Scientist: How does an antibody cover a surface where aromatic and aliphatic side chains lie among glutamates, an arginine and exposed backbone? That is the problem posed by this DUF7265 domain-containing protein from Ermolyevavirinae.

The target is: MAYQIFSSDKKGIGEIIELPISPEYAHCFAGVRYFDSNDAQIIPSAGSVNIMAKHLTNNNYDEVVNADLDATEAGAEAEWGGNVTAVKVTPSSLAGTDLATYQLVVVQNLS

The starting Fv, numbered sequentially along each chain, is: VH: QITLKESGPTLVKPTQTLTLTCTVSGFSLTTSSVHWIRQPPGKALEWLGVIFGSGRTVYNAAFMSRLTITKDNSKNQVVLTMNNMDPVDTATYYCARTSFLSLTFAYWGQGTLVTVSS VL: DIQMTQSPSSLSASVGDRVTITCKASQDINKYLAWYQQKPGKAPKLLIYDASTRATGVPDRFSGSGYGTDFTFTISSLQPEDIATYFCQQAQNILATFGQGTKLEIK

Modelled complex:
Amino acid sequence: MAYQIFSSDKKGIGEIIELPISPEYAHCFAGVRYFDSNDAQIIPSAGSVNIMAKHLTNNNYDEVVNADLDATEAGAEAEWGGNVTAVKVTPSSLAGTDLATYQLVVVQNLS
Amino acid sequence: QITLKESGPTLVKPTQTLTLTCTVSGFSLTTSSVHWIRQPPGKALEWLGVIFGSGRTVYNAAFMSRLTITKDNSKNQVVLTMNNMDPVDTATYYCARTSFLSLTFAYWGQGTLVTVSS
Amino acid sequence: DIQMTQSPSSLSASVGDRVTITCKASQDINKYLAWYQQKPGKAPKLLIYDASTRATGVPDRFSGSGYGTDFTFTISSLQPEDIATYFCQQAQNILATFGQGTKLEIK
Repeated sequence: MAYQIFSSDKKGIGEIIELPISPEYAHCFAGVRYFDSNDAQIIPSAGSVNIMAKHLTNNNYDEVVNADLDATEAGAEAEWGGNVTAVKVTPSSLAGTDLATYQLVVVQNLS
Repeated sequence: QITLKESGPTLVKPTQTLTLTCTVSGFSLTTSSVHWIRQPPGKALEWLGVIFGSGRTVYNAAFMSRLTITKDNSKNQVVLTMNNMDPVDTATYYCARTSFLSLTFAYWGQGTLVTVSS
Repeated sequence: DIQMTQSPSSLSASVGDRVTITCKASQDINKYLAWYQQKPGKAPKLLIYDASTRATGVPDRFSGSGYGTDFTFTISSLQPEDIATYFCQQAQNILATFGQGTKLEIK
């Protein structure tokens, strides 16, 4: 049993990321990478993202464990459990020199 | 500044239980995972396991029958417990943290050599 | 488990030489391959992740390439301080597995 990494498409810093998740994943953890216009990874000077999960048994998004990630804090992680069909990442006030895009990185357990 | 530091005994006898403590600073154990990795002398690194911010653990199957990882978030401490030590378990033990969810280890403790002998 | 096979096991080169080390994964790991430097008595230092991305503060002479199963690490002009053992690591999944290492010596 092993956790495997994957990532969303990159989105502009004002765009919402929506990412389908298989409800069969028993545990996922995730964080956000941020990039300049040359696709180099950078750390923003300000802002945050909020991560919410859509549960299989209802149509509402609810907050995940540690849902609010400070963009200036390297390595912060959010987590969710099984029965999740999608996650939504909502950026807020992201700023940084030449900051252009961001991407959700997910590590998932298939069993 | 992110730091990790291992502490504990440097010599244990066969069959004894090893307990090592990783003390962290510069990040929160409630929001980040900590991994344990060992290196037998002259050999490749071996990944032992991880504890996540939530307290969930994942262990390498080769060690899971005798390995436990716990933590105390308020003390910034992660604890490795390994039962029934054998001379083949002689290694330098590291705690480490991944880099921006890349599953690569950018932050390492200095390591502590644990010798298992009679 | 994903096995990582490194070549060569040891290497002797002169200052200024181009040094190349290879790593082969037993299955497809996409770009998720890291390279580390380890000096005697020290923890590993991450040099390259995602096959070709240099970690912060790593000099330009260190580079990596590859995709899938075959990966290459290069030092473009060997310096005296580059004496170390170099390891690859697959980062495709959380059960990290490492190459056996290449011991680099200066002639």

Colleague: It has to bury nonpolar surface while finding partners for any polar groups it shields from water. All structures and outcomes here are computed predictions, not laboratory measurements.

Scientist: Taking heavy and light to mean the antibody's chains, what does heavy Phe52→Leu/Ser54→Asn/Ser102→Thr do?

Colleague: Phe52 rests against target Tyr3, His27 and Phe29, Ser54 hydrogen-bonds to target Glu79, and Ser102 grazes target Ile5 and Arg33. Predicted affinity decreases sharply. No reliable binding arrangement emerges, and the loss cannot be assigned to one mutation.

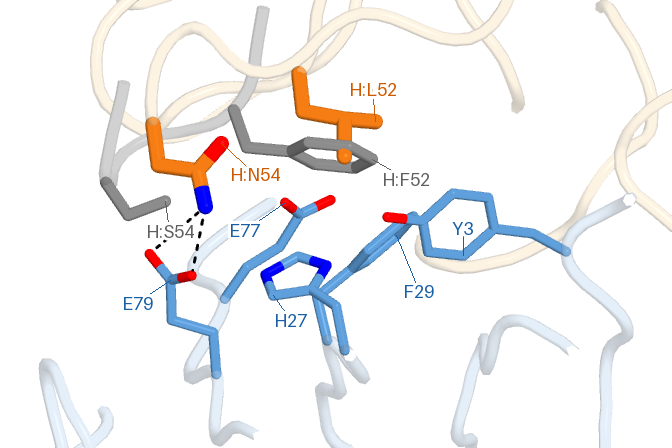
Heavy Phe52→Leu/Ser54→Asn is shown with old side chains gray, new ones orange, and target Tyr3, His27, Phe29 and Glu79 blue. Throughout, dashed lines are the polar contacts of just the one model drawn; the text counts only contacts that most of the models share.

Scientist: What about heavy Ser33→Asn?

Colleague: Ser33 hydrogen-bonds to target Glu77 through both backbone and side chain. This is a large predicted loss. The complex cannot be modelled with confidence; asparagine may be too bulky beside the glutamate.

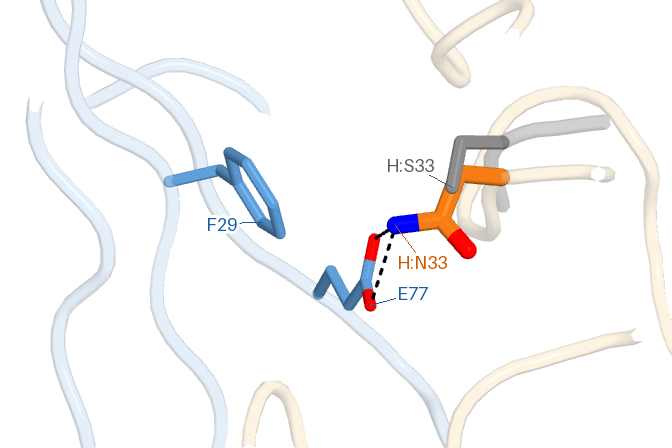
Heavy Ser33→Asn is shown near target Phe29 and Glu77.

Scientist: And light Ile94→Leu, in CDR-L3?

Colleague: Ile94 pairs its backbone with that of target Tyr3 and lies against Tyr3 and Phe29. The mutation is expected to enhance affinity, so this variant becomes the parent sequence, on which further mutations are made. Leucine keeps the Tyr3 interactions but leaves Phe29, while heavy Phe52 loses contact with Tyr3. These contacts do not explain the gain.

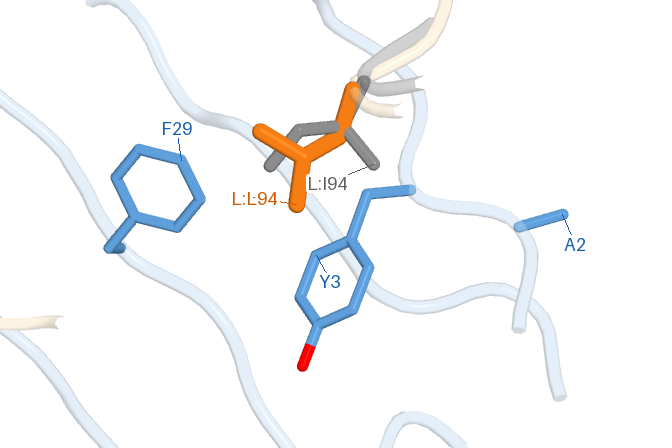
Light Ile94→Leu appears beside target Ala2, Tyr3 and Phe29.

Scientist: How does heavy Leu101→Asp/light Tyr49→Thr fare?

Colleague: In this parent, Leu101 only brushes target Ile5, Val32, Arg33 and Val105, and the framework residue Tyr49 hydrogen-bonds to target Gln41. The pair is predicted to weaken binding greatly. Asp101 lies against Arg33, while Thr49 has no consistent partner. Placing a carboxylate near nonpolar residues could be costly, as could losing the tyrosine's bond.

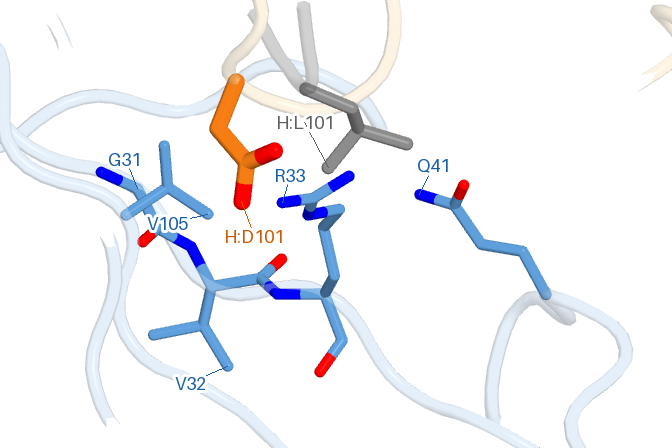
Heavy Leu101→Asp is drawn with target Val32, Arg33, Gln41 and Val105.

Scientist: What happens with heavy Ser33→Gly?

Colleague: This removes the hydroxyl that bonds to target Glu77, and is expected to reduce affinity substantially. Glycine hardly reaches Glu77, although heavy Thr31 gains contact with target Ala76. In this parent, the serine probably helps hold CDR-H1 against the glutamate.

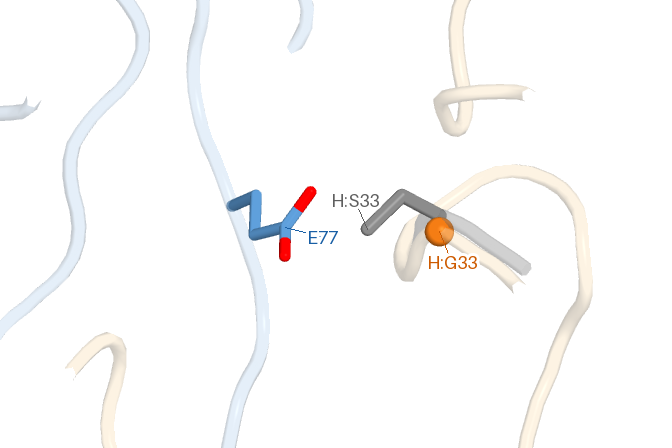
Heavy Ser33→Gly is shown beside target Glu77.

Scientist: And the combination heavy Ser33→Gly/light Gln92→Asn?

Colleague: Ser33 bonds to target Glu77, and Gln92 pairs backbone to backbone with target Ile5. The predicted loss against the parent sequence is large. Gly33 keeps its backbone bond here, but Asn92 loses the Ile5 pairing. Either that or the missing hydroxyl could contribute.

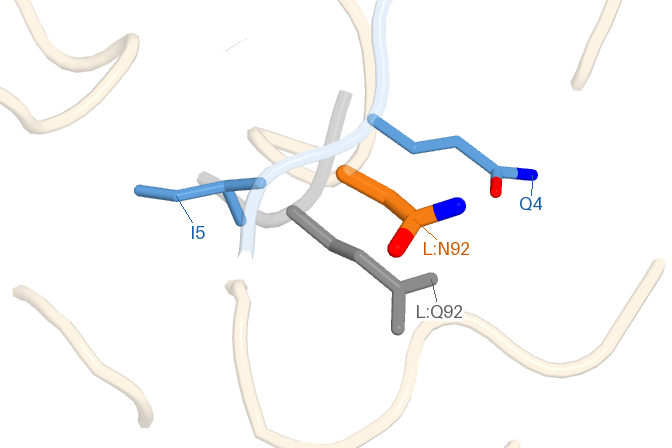
Light Gln92→Asn appears with target Gln4 and Ile5.

Scientist: What of heavy Thr98→Leu/heavy Leu101→Phe/light Asn93→Tyr?

Colleague: All make only glancing contact: Thr98 with target Glu77, Leu101 around target Val32 and Arg33, and Asn93 with target Tyr3. Predicted affinity increases, and this becomes the parent sequence. Leu98 meets target Phe29, and Tyr93 meets target Gln4. Phe101 lies along target Gln41, Ile42 and Ile43, with backbone hydrogen bonds to Arg33 and Gln41. Larger side chains plausibly fill loosely occupied space, though no mutation can be credited individually.

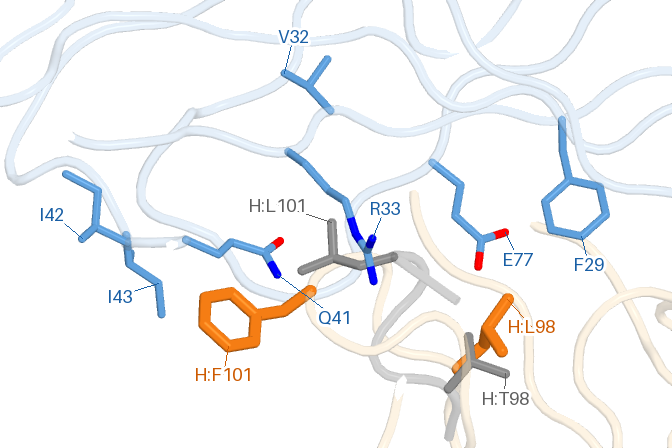
Heavy Thr98→Leu/Leu101→Phe is drawn with target Phe29, Arg33, Gln41, Ile42 and Ile43.

Scientist: How about heavy Thr31→Lys/heavy Phe100→Ile/light Gln92→Ser?

Colleague: Thr31 touches target Asn66 and pairs with the backbone of target Glu77, as Gln92 does with Ile5. Phe100 now covers target Phe29, Ala30, Gly31, Glu77, Val105 and Val107. Predicted affinity is essentially unchanged, so the parent stays. The backbone pairings survive, and Ile100 covers part of the same patch. Lys31 gains a salt bridge to target Glu73 while light Asp50 loses its bridge to target Arg33, so effects may cancel.

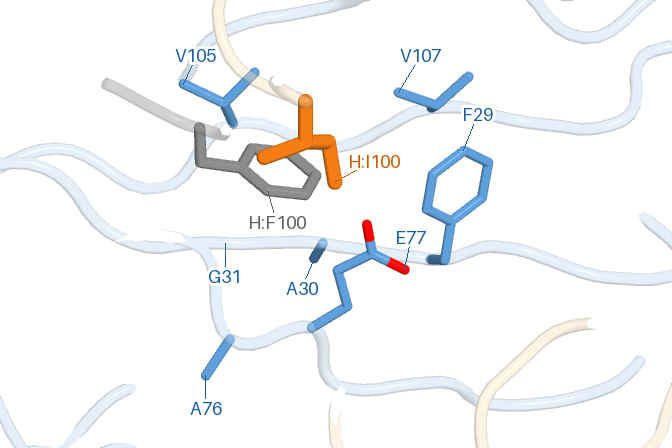
Heavy Phe100→Ile is shown against target Phe29, Ala30, Gly31 and Val107.

Scientist: What does light Asp50→Tyr do?

Colleague: It replaces the salt-bridge partner of target Arg33 and is predicted to impair binding. Tyrosine still touches and hydrogen-bonds to the arginine, but backbone bonds from heavy Gly53 to target Glu79 and from heavy Phe100 to Arg33 disappear. The bulky ring may shift how the heavy chain sits.

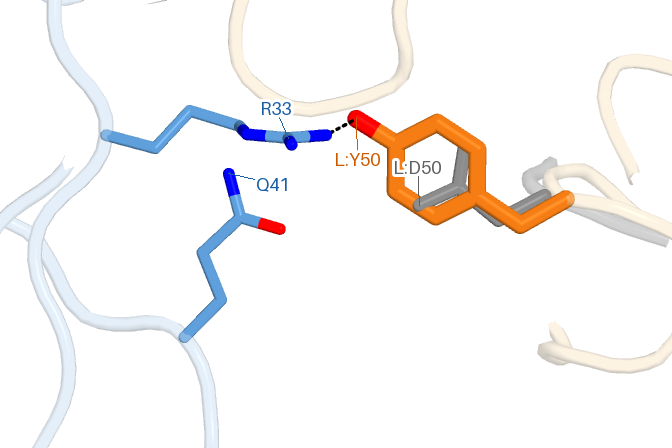
Light Asp50→Tyr appears near target Arg33 and Gln41.

Scientist: And heavy Gly53→His/Phe101→Trp?

Colleague: Gly53 bonds through its backbone to target Glu79, and Phe101 covers target Gln41 through Ile43. Predicted affinity decreases. His53 hydrogen-bonds to Glu79 and reaches target Val65, Asn66 and Glu77, but Trp101 gives up the surface that phenylalanine covered, and heavy Thr31 and Phe52 lose contacts. One or both replacements may be too large.

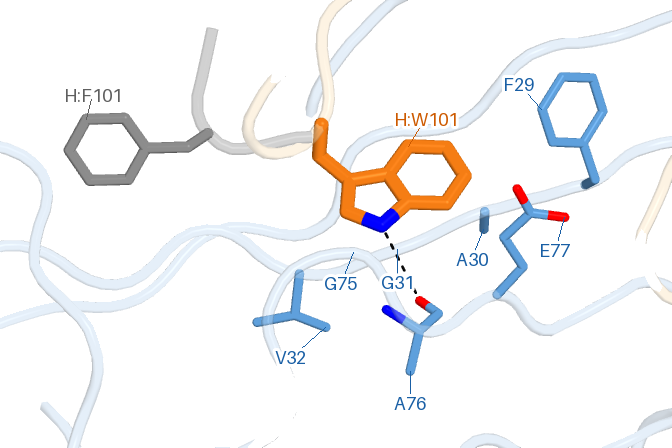
Heavy Phe101→Trp is shown near target Phe29, Gly31, Val32 and Glu77, with the old binder laid onto the new pose.

Scientist: What about light Tyr49→His/Asp50→Leu?

Colleague: Tyr49 now only skims target Arg33 and Gln41, while Asp50 forms the bridge to Arg33. Binding is predicted to stay about the same, and the parent is retained. Both new residues make only faint contact. The salt bridge therefore looks dispensable, which suggests that tyrosine's difficulty at light position 50 lies in its shape.

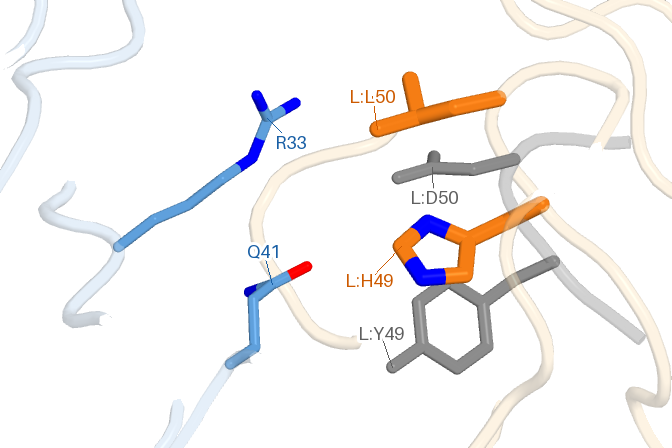
Light Tyr49→His/Asp50→Leu is drawn with target Arg33 and Gln41.

Scientist: How does heavy Ser32→Asn/Ser54→Asn/Phe100→Tyr compare?

Colleague: Ser32 bonds to the backbone of target Gly75, Ser54 bonds to target Glu79, and Phe100 covers the patch around target Phe29. The variant is expected to reduce affinity greatly. Its placement is too uncertain to read contacts from. The asparagines might crowd close polar contacts, or the tyrosine hydroxyl might be buried without a partner.

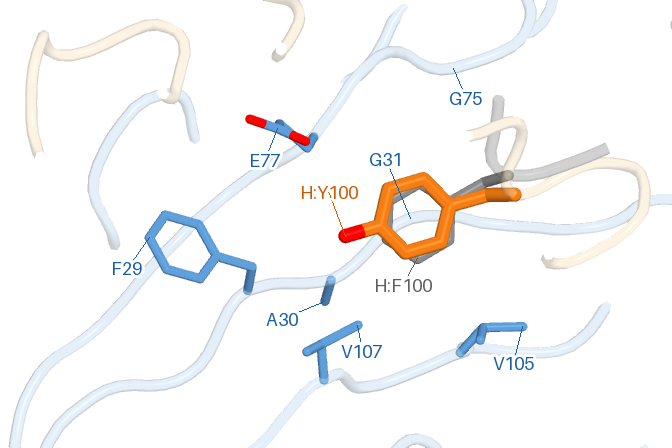
Heavy Phe100→Tyr appears with target Phe29, Gly31, Glu77 and Val105.

Scientist: And heavy Ser32→Glu/heavy Leu103→Glu/light Asp50→Gln?

Colleague: Ser32 bonds to target Gly75, Leu103 sits against target Ile5, Arg33 and Val105, and Asp50 pairs with Arg33. The result is a large predicted loss, with no dependable structure. Glu32 may be repelled by target Glu77, and Glu103 would bring charge onto a largely nonpolar surface, but their effects cannot be separated.

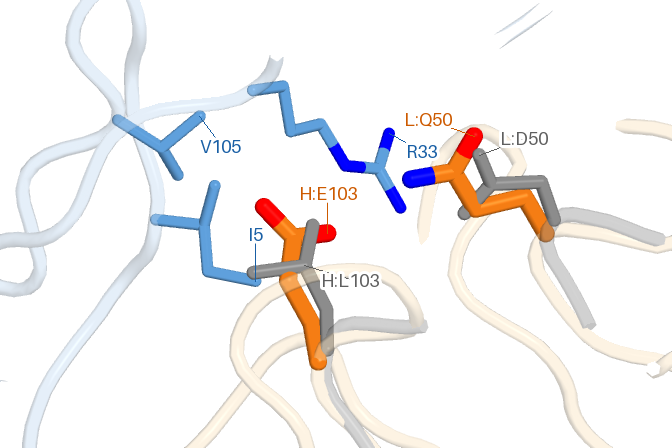
Heavy Leu103→Glu/light Asp50→Gln is shown by target Ile5, Arg33 and Val105, with the variant laid onto the parent's pose.

Scientist: What does heavy Arg56→Lys change?

Colleague: Arg56 leans on target His27. Predicted affinity holds about level, so arginine stays. Lysine makes the same contact, suggesting that either long, basic side chain serves.

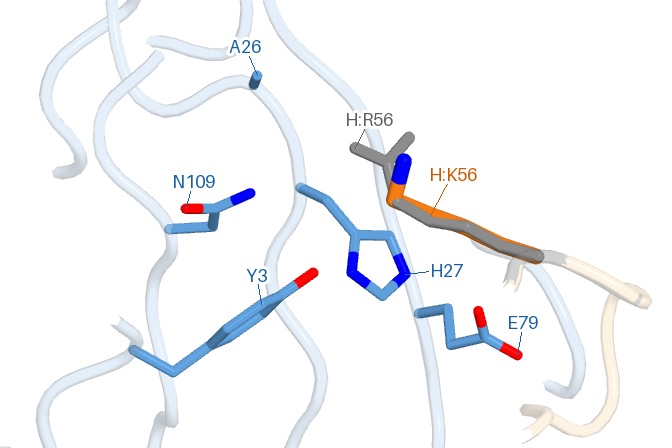
Heavy Arg56→Lys is drawn near target Tyr3, His27 and Glu79.

Scientist: What happens with heavy Ser33→Gly/Val58→Gln?

Colleague: Ser33 still bonds to target Glu77, and Val58 touches target Tyr3. The pair is predicted to strengthen binding and is carried forward. Gln58 keeps the Tyr3 contact and adds a hydrogen bond to target Asn109. Gly33 retains its backbone bond to Glu77, heavy Ser32 settles against that glutamate, and heavy Phe100 gains a backbone pairing with target Ala74. These contacts may offset the missing hydroxyl. However, the parent has also changed since the earlier glycine variants, so Gln58 cannot take sole credit.

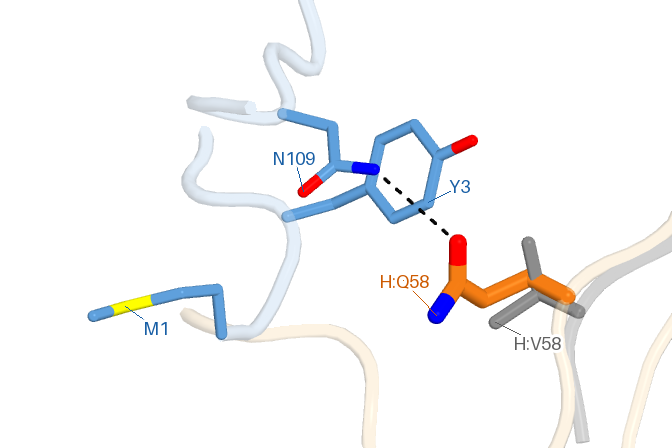
Heavy Val58→Gln appears beside target Met1, Tyr3 and Asn109.

Scientist: Which sequence is best overall?

Colleague: That variant, with a large predicted gain over the start. It carries heavy Ser33→Gly/Val58→Gln/Thr98→Leu/Leu101→Phe and light Asn93→Tyr/Ile94→Leu.

Its sequence is: VH: QITLKESGPTLVKPTQTLTLTCTVSGFSLTTSGVHWIRQPPGKALEWLGVIFGSGRTQYNAAFMSRLTITKDNSKNQVVLTMNNMDPVDTATYYCARLSFFSLTFAYWGQGTLVTVSS VL: DIQMTQSPSSLSASVGDRVTITCKASQDINKYLAWYQQKPGKAPKLLIYDASTRATGVPDRFSGSGYGTDFTFTISSLQPEDIATYFCQQAQYLLATFGQGTKLEIK

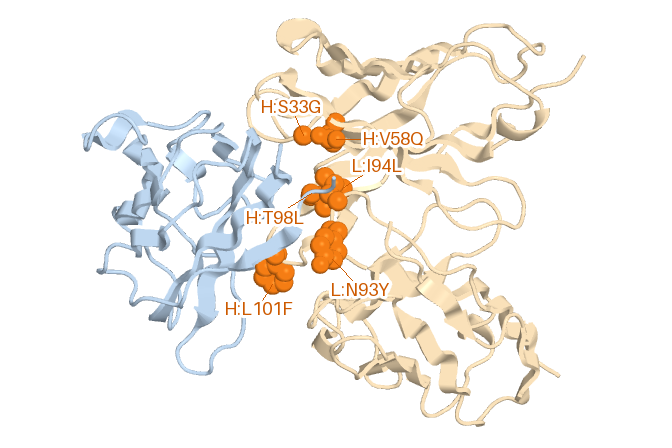
The whole final complex is shown with the target pale blue, the binder pale orange, and side chains that differ from the start as orange spheres.

Scientist: So what does this target want from a binder?

Colleague: The predictions favor a hydrophobic CDR-H3: heavy Leu98 and Phe100 over target Phe29, heavy Phe101 along target Gln41 through Ile43, and heavy Leu103 against target Ile5 and Val105. Heavy Phe52 and light Leu94 add nonpolar cover on target Tyr3 and Phe29, and light Tyr93 rests on target Gln4.

Around that core, they favor hydrogen bonds. Heavy positions 31 and 33 offer backbone to target Glu77, the small heavy Gly53 and Ser54 engage target Glu79, and heavy Gln58 reaches target Asn109. Light positions 92 and 94 pair with the target backbone at Ile5 and Tyr3, while the salt bridge from light Asp50 appears optional.

They disfavor asparagine at heavy 33 and tyrosine at light 50, and support glycine at heavy 33 only alongside Gln58 in the later parent. Acidic residues at heavy 32, 101 or 103, larger residues at heavy 53 or 54, and tryptophan at heavy 101 also look best avoided, though that evidence comes only from combined mutations.